The target is a putative transcription regulator with an HTH domain, from Acidobacteriota.

Target sequence: MEKMAVKAINKAAYGRLLLRTLPCLIETEEENGRVVAFLEKLDTRGDLTAEEEKLAELLTLLVRQFEDTHYQLGEASPVEALRAFMEFRSLRQRDLIPVFGASSVVSDVLNGKRSISKTHARKLAEFFHASISHFI

Starting nanobody, numbered sequentially along the chain: QVKLQQSGGGLVQPGGSLRLSCAASESISSARLAGWYRQAPGNQRELVATIRDDGETRYADSVKGRFTISRDNAKNTVYLQMNNLEPGDTAVYYCNLVASGRGQPLYFYWGQGTQVTVSS

All structures and effects were computed rather than measured, with each outcome drawn from a comparison of predicted interfaces.

The first variant changed the binder's threonine 50 to isoleucine and leucine 106 to phenylalanine, which probably left it binding less tightly, according to the prediction. In the starting design, which served as the baseline, Thr50 in CDR2 grazed the target's Glu87, and Leu106 in CDR3 packed against its Phe85 and Phe88. The variant could not be placed reliably. A bulkier ring may have crowded those phenylalanines, but neither edit was tested alone.

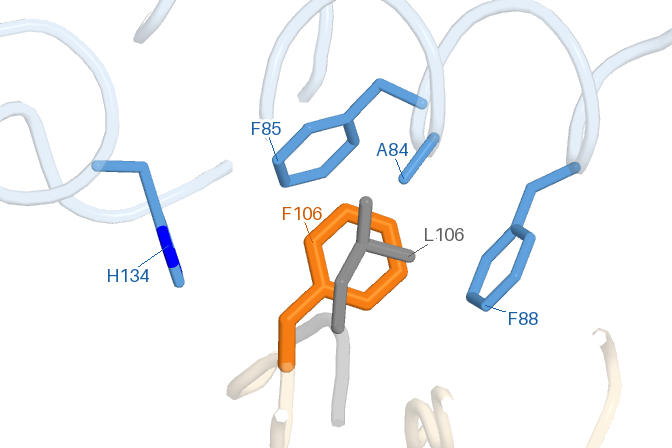
Leucine 106 to phenylalanine, with the old side chain gray, the new one orange, and target residues Ala84, Phe85, Phe88 and His134 blue. Here and below, any dashes link polar atoms that lie close in one sampled model; the text goes by what most predictions agree on, which may be fewer bonds.

The variant with arginine 52 to asparagine and valine 98 to asparagine seemed, as modelled, to bind less strongly than the baseline. Arg52 in CDR2 had hydrogen-bonded to the target's Ser90 and Glu87 backbone, while Val98 in CDR3 had rested on its Ala84 and Phe88. No dependable pose emerged. Asparagine could have been too short for the first site or too polar for the second.

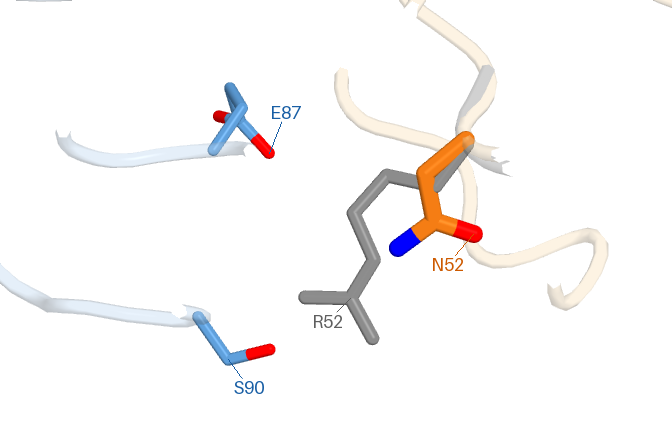
Arginine 52 to asparagine, overlaid on the earlier pose beside target Glu87 and Ser90.

Introducing arginine 52 to glutamine alone was predicted to leave binding intact. Glutamine kept the hydrogen bond to the target's Glu87 backbone but lost the one to Ser90. The pose shifted, bringing the binder's Gln104 against target Thr60 and its Trp110 against Gly74. A positive charge at 52 thus appeared dispensable, though the edit was not kept.

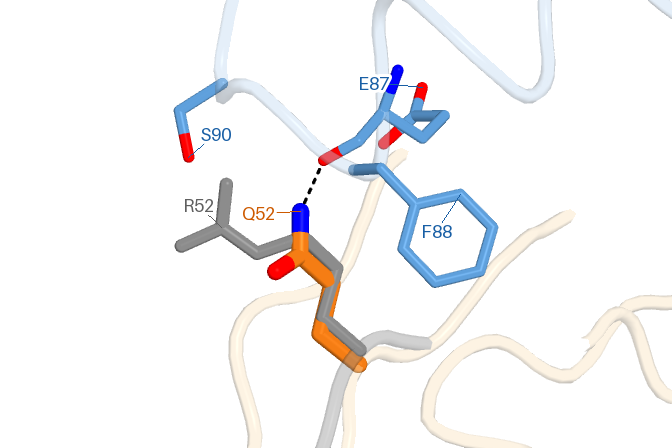
Arginine 52 to glutamine near target Glu87, Phe88 and Ser90, with the old binder overlaid on the new pose.

With arginine 58 changed to serine and phenylalanine 108 to isoleucine, the binder was expected to bind more loosely. Arg58 in CDR2 had formed a salt bridge with the target's Glu87, and Phe108 in CDR3 had covered its Ala76, Ala81 and Ala84. The new pose was too uncertain to read. Serine cannot supply that salt bridge, and isoleucine, branched near the backbone, may have fitted poorly.

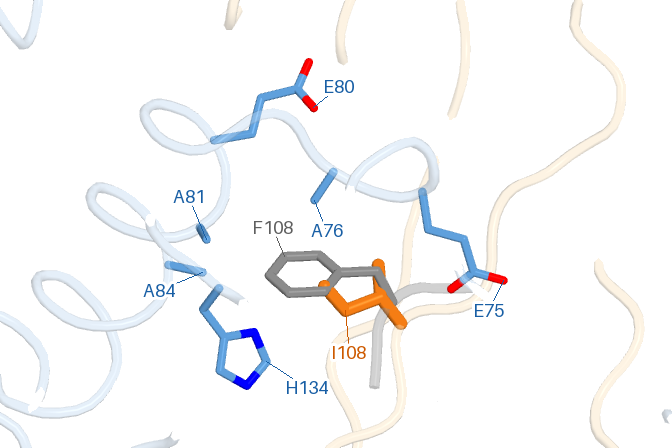
Phenylalanine 108 to isoleucine, overlaid on the earlier pose near target Ala76, Ala81 and Ala84.

Changing arginine 102 to tyrosine and proline 105 to arginine, both in CDR3, probably made binding far tighter, by the computed comparison. Arg102 had paired with the target's Asp43 and touched Thr60. Tyrosine hydrogen-bonded to Asp43, spread across Val36, Leu39, Glu40 and Thr60, and bonded through its backbone to Glu67. Where Pro105 had only brushed target His134, arginine formed a salt bridge with Asp68, despite the like charge of nearby Arg64. In CDR2, Thr50 and Glu56 gained hydrogen bonds to target Glu87 and Ser90, respectively. Broader packing and the new charge pair may each have helped, and this variant became the baseline.

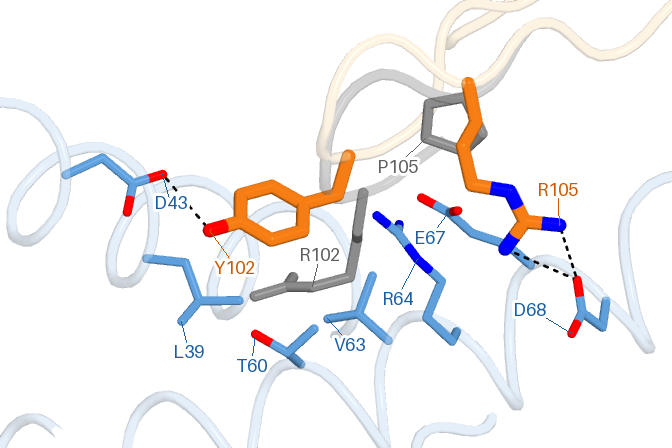
Arginine 102 to tyrosine and proline 105 to arginine near target Leu39, Asp43, Thr60, Arg64, Glu67 and Asp68, with the old binder overlaid on the new pose.

The alanine 99 to phenylalanine variant appeared in the prediction to bind about as strongly as the baseline. Ala99 in CDR3 had made no consistent contact, whereas the ring reached the target's Tyr71. Meanwhile, the binder's Gln104 traded target Ala130 for Phe85 and the Phe128 backbone, and its Arg58 lost a hydrogen bond to the Ser90 backbone. Gains and losses may have cancelled, and the baseline stayed.

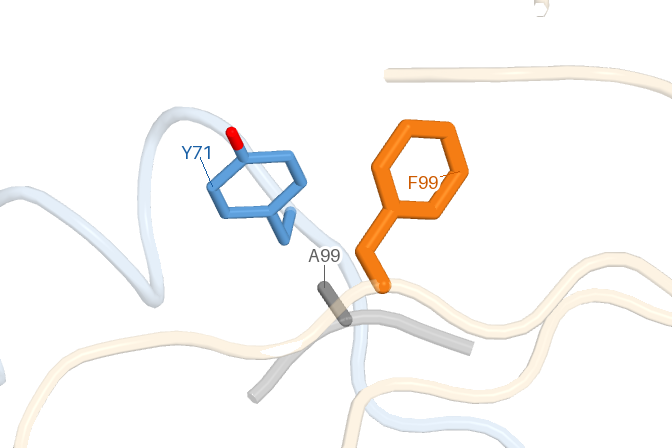
Alanine 99 to phenylalanine beside target Tyr71.

Introducing serine 29 to lysine and leucine 106 to glutamate lowered predicted binding. Ser29 in CDR1 had hardly met the target's Glu29, but Leu106 had nestled against its Phe85, Phe88 and His134. The binder took a different pose, in which neither new residue held a contact. The likelier cause was glutamate, since burying a charge among aromatic rings is costly.

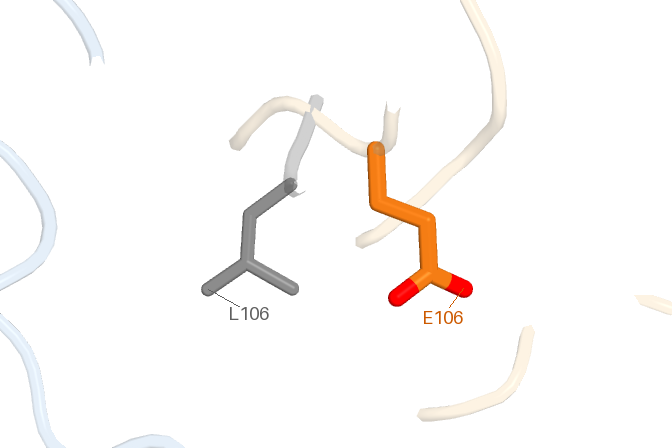
Leucine 106 to glutamate, with the old binder overlaid on the new pose and no target residue near enough to draw.

Once valine 98 was changed to isoleucine, the binder was modelled as binding much as before. Valine had touched the target's Phe88, and the slightly larger isoleucine also reached Ala84. The site accepted the extra hydrophobic bulk without evident benefit, so the baseline kept valine.

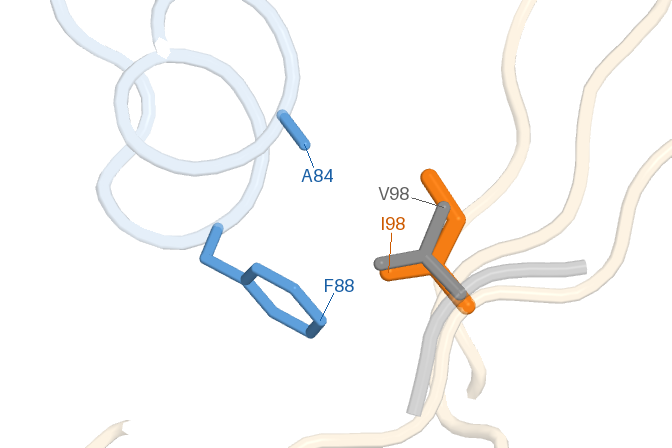
Valine 98 to isoleucine beside target Ala84 and Phe88.

Changing serine 30 to arginine and tyrosine 109 to arginine probably left predicted binding just as tight. In CDR1, position 30 exchanged a hydrogen bond to the target's Tyr71 for a salt bridge with its Glu29. In CDR3, Tyr109 had packed on target Tyr71 and Gln72 and bonded to the Gln72 backbone, while arginine merely skimmed Leu73. The salt bridge may have offset the lost packing, and neither edit was retained.

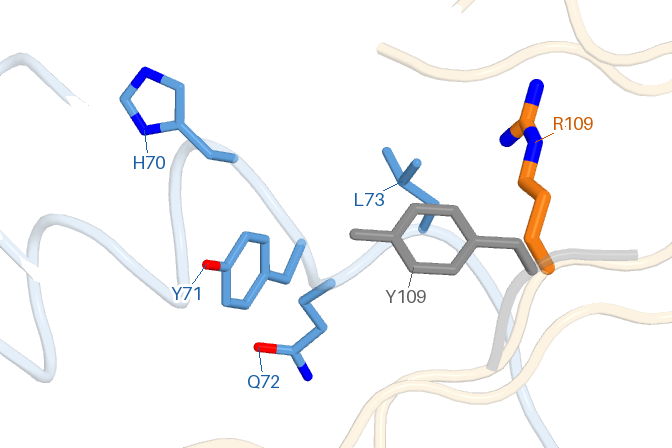
Tyrosine 109 to arginine near target His70, Tyr71, Gln72 and Leu73.

The variant with tyrosine 102 to leucine and glutamine 104 to threonine seemed, in the computed complex, to bind less strongly than the baseline. Leucine kept the target's Leu39, Thr60 and Glu67 and added Val63, but gave up Val36, Glu40 and the hydrogen bond to Asp43. Position 104 swapped packing on target Ala130 for a hydrogen bond to the His129 backbone. Losing tyrosine's broad ring and hydroxyl was a plausible cause, though threonine could have contributed.

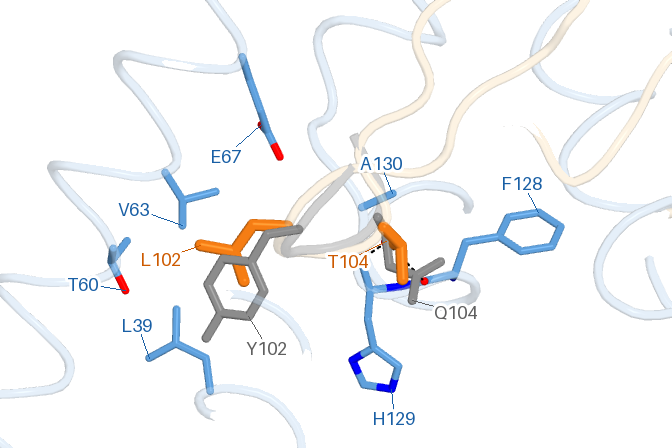
Tyrosine 102 to leucine and glutamine 104 to threonine near target Leu39, Thr60, Val63, Glu67, His129 and Ala130.

Introducing leucine 33 to tyrosine and arginine 105 to serine was predicted to weaken binding. Leu33 in CDR1 had packed against the target's Ala84, Glu87 and Phe88, and tyrosine lost Ala84. Ser105 only grazed target His134, forfeiting the salt bridge to Asp68. The binder's Thr50 and Glu56 also lost their hydrogen bonds. Either a poorer fit at 33 or the missing charge at 105 could have been responsible.

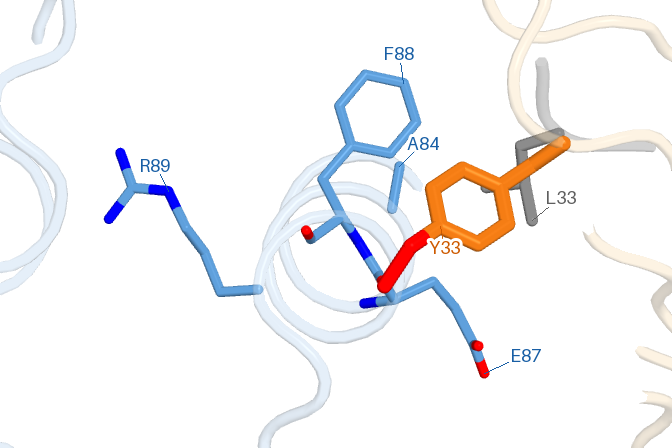
Leucine 33 to tyrosine near target Ala84, Glu87, Phe88 and Arg89.

With leucine 33 changed to glycine and arginine 58 to lysine, the binder was expected to bind far more loosely. No trustworthy pose was found. Glycine removed the side chain that had lain against the target's Phe88 and its neighbors. Lysine preserved the charge of Arg58, which had paired with target Glu87 and bonded to the backbone of Ser90 and Leu91, but it offers fewer hydrogen-bond donors.

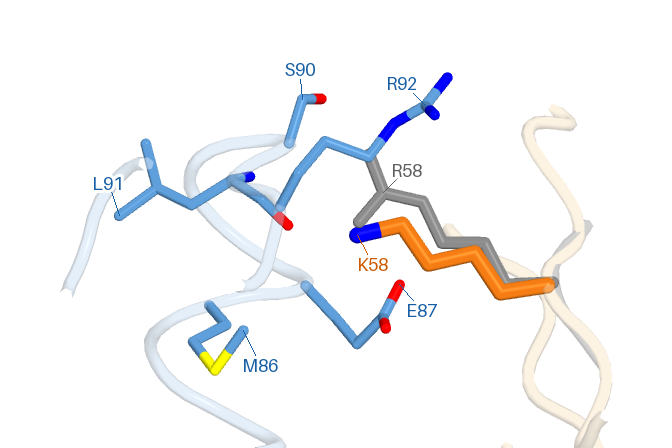
Arginine 58 to lysine, overlaid on the earlier pose near target Glu87, Ser90, Leu91 and Arg92.

Pairing arginine 58 to lysine with glycine 103 to proline probably left the modelled binding unchanged. Lysine kept the salt bridge to the target's Glu87 without the backbone hydrogen bonds, and position 103 in CDR3 moved from brushing target His129 to brushing Arg64. The baseline stayed, but the tolerance of lysine here pointed to Gly33 as the main problem in the preceding variant.

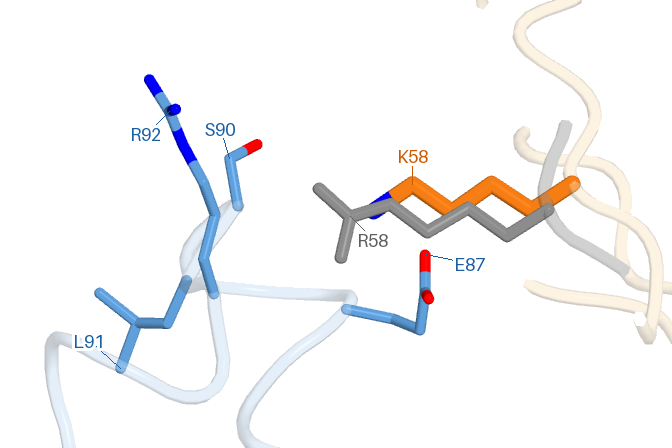
Arginine 58 to lysine beside target Glu87, Ser90, Leu91 and Arg92.

The variant with tyrosine 102 to arginine and phenylalanine 108 to glycine was computed to bind far less strongly than the baseline. It had no reliable pose. The edits removed the tyrosine's broad packing and the ring covering the target's Ala76, Ala81 and Ala84. Because the starting design had docked with Arg102, the loss of hydrophobic bulk at 108 probably mattered, although it was not isolated.

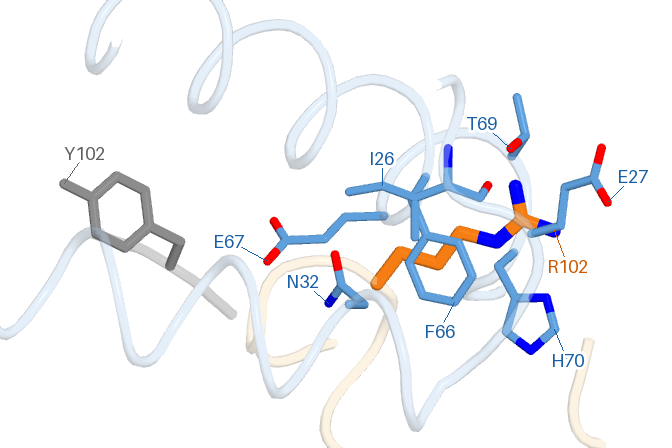
Tyrosine 102 to arginine, overlaid on the earlier pose near target Asn32, Phe66, Glu67 and His70.

Introducing arginine 52 to lysine left predicted binding intact. Lysine reproduced the hydrogen bonds to the target's Ser90 and Glu87 backbone. Together with the glutamine result, this suggested that a sufficiently long hydrogen-bond donor would serve. The baseline kept arginine.

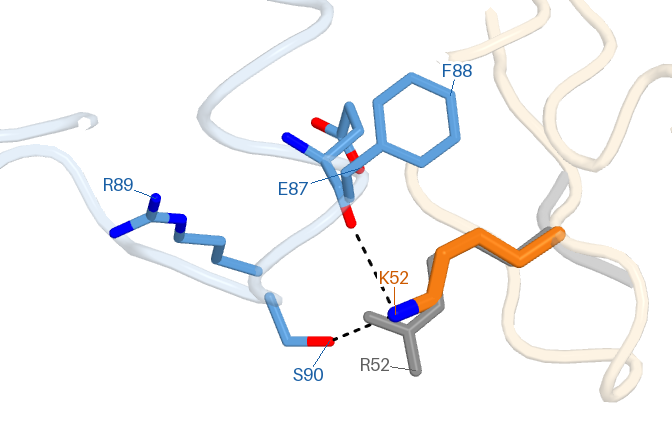
Arginine 52 to lysine near target Glu87, Phe88, Arg89 and Ser90.

Once phenylalanine 108 was changed to leucine, the binder was predicted to bind more tightly. Leucine kept the target's Ala81 and Ala84, exchanged Ala76 for Phe85, and hydrogen-bonded through its backbone to His134 instead of Gly74. The pose shifted: framework Arg45 gained packing on target Glu80, Leu47 moved from Arg83 to Glu87, and Leu33 lost Ala84. Leucine, smaller than phenylalanine and branched farther out than isoleucine, may have seated better against this helix. This variant became the baseline.

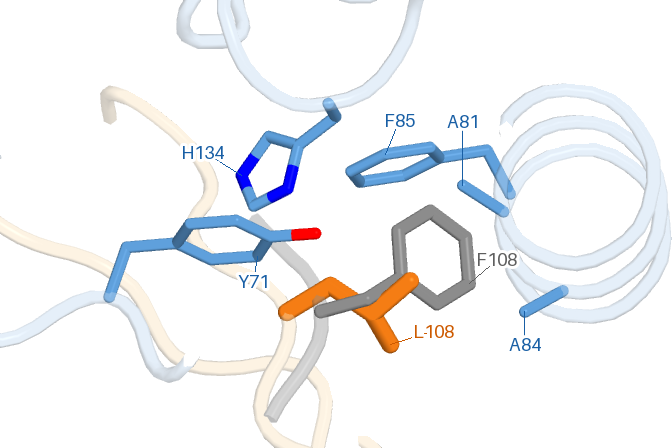
Phenylalanine 108 to leucine near target Ala81, Ala84, Phe85 and His134, with the old binder overlaid on the new pose.

Changing arginine 32 to lysine and valine 98 to isoleucine probably tightened binding, as modelled. Lys32 in CDR1 packed on the target's Phe88 just as arginine had, while Ile98 kept Phe88 and added Phe85. A few contacts elsewhere lapsed, including that of the binder's Leu33 with target Glu87. Isoleucine had made no difference earlier, so it may have suited the shifted pose, or lysine may have supplied the gain. Both edits were kept.

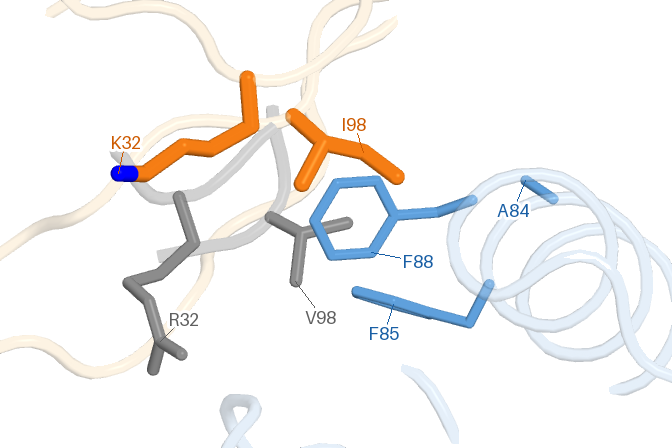
Valine 98 to isoleucine and arginine 32 to lysine near target Ala84, Phe85 and Phe88.

That variant was the best overall, with a confidently modelled interface and predicted binding far stronger than at the start. It carried Lys32, Ile98, Tyr102, Arg105 and Leu108.

Final sequence: QVKLQQSGGGLVQPGGSLRLSCAASESISSAKLAGWYRQAPGNQRELVATIRDDGETRYADSVKGRFTISRDNAKNTVYLQMNNLEPGDTAVYYCNLIASGYGQRLYLYWGQGTQVTVSS

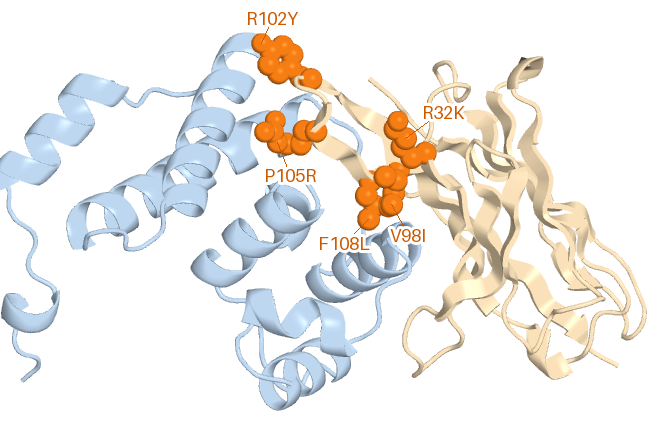
The final complex, with the target pale blue, the binder pale orange, and side chains that differ from the start as orange spheres.

The predictions favored aliphatic side chains on the target's hydrophobic patch of Ala81, Ala84, Phe85 and Phe88: leucine at binder positions 33, 106 and 108, and isoleucine or valine at 98. Variants that put glycine, a polar or charged group, or a new aromatic ring at these positions fared worse, as did the one with Ile108, though each carried a second edit.

Around the patch, they favored a long hydrogen-bond donor at binder position 52 for target Ser90 and the Glu87 backbone, and a positive charge at 58 for the Glu87 side chain. The unedited Arg45 and Tyr107 of the binder engaged target Glu80 and Glu67, respectively. Tyrosine at 102 and arginine at 105 were favored together, but their partners changed: in the final model, Tyr102 lay on target Glu29 and Gly33, and Arg105 paired with Glu40. A broad ring and a positive charge on this acidic surface were therefore better supported than any particular pairing.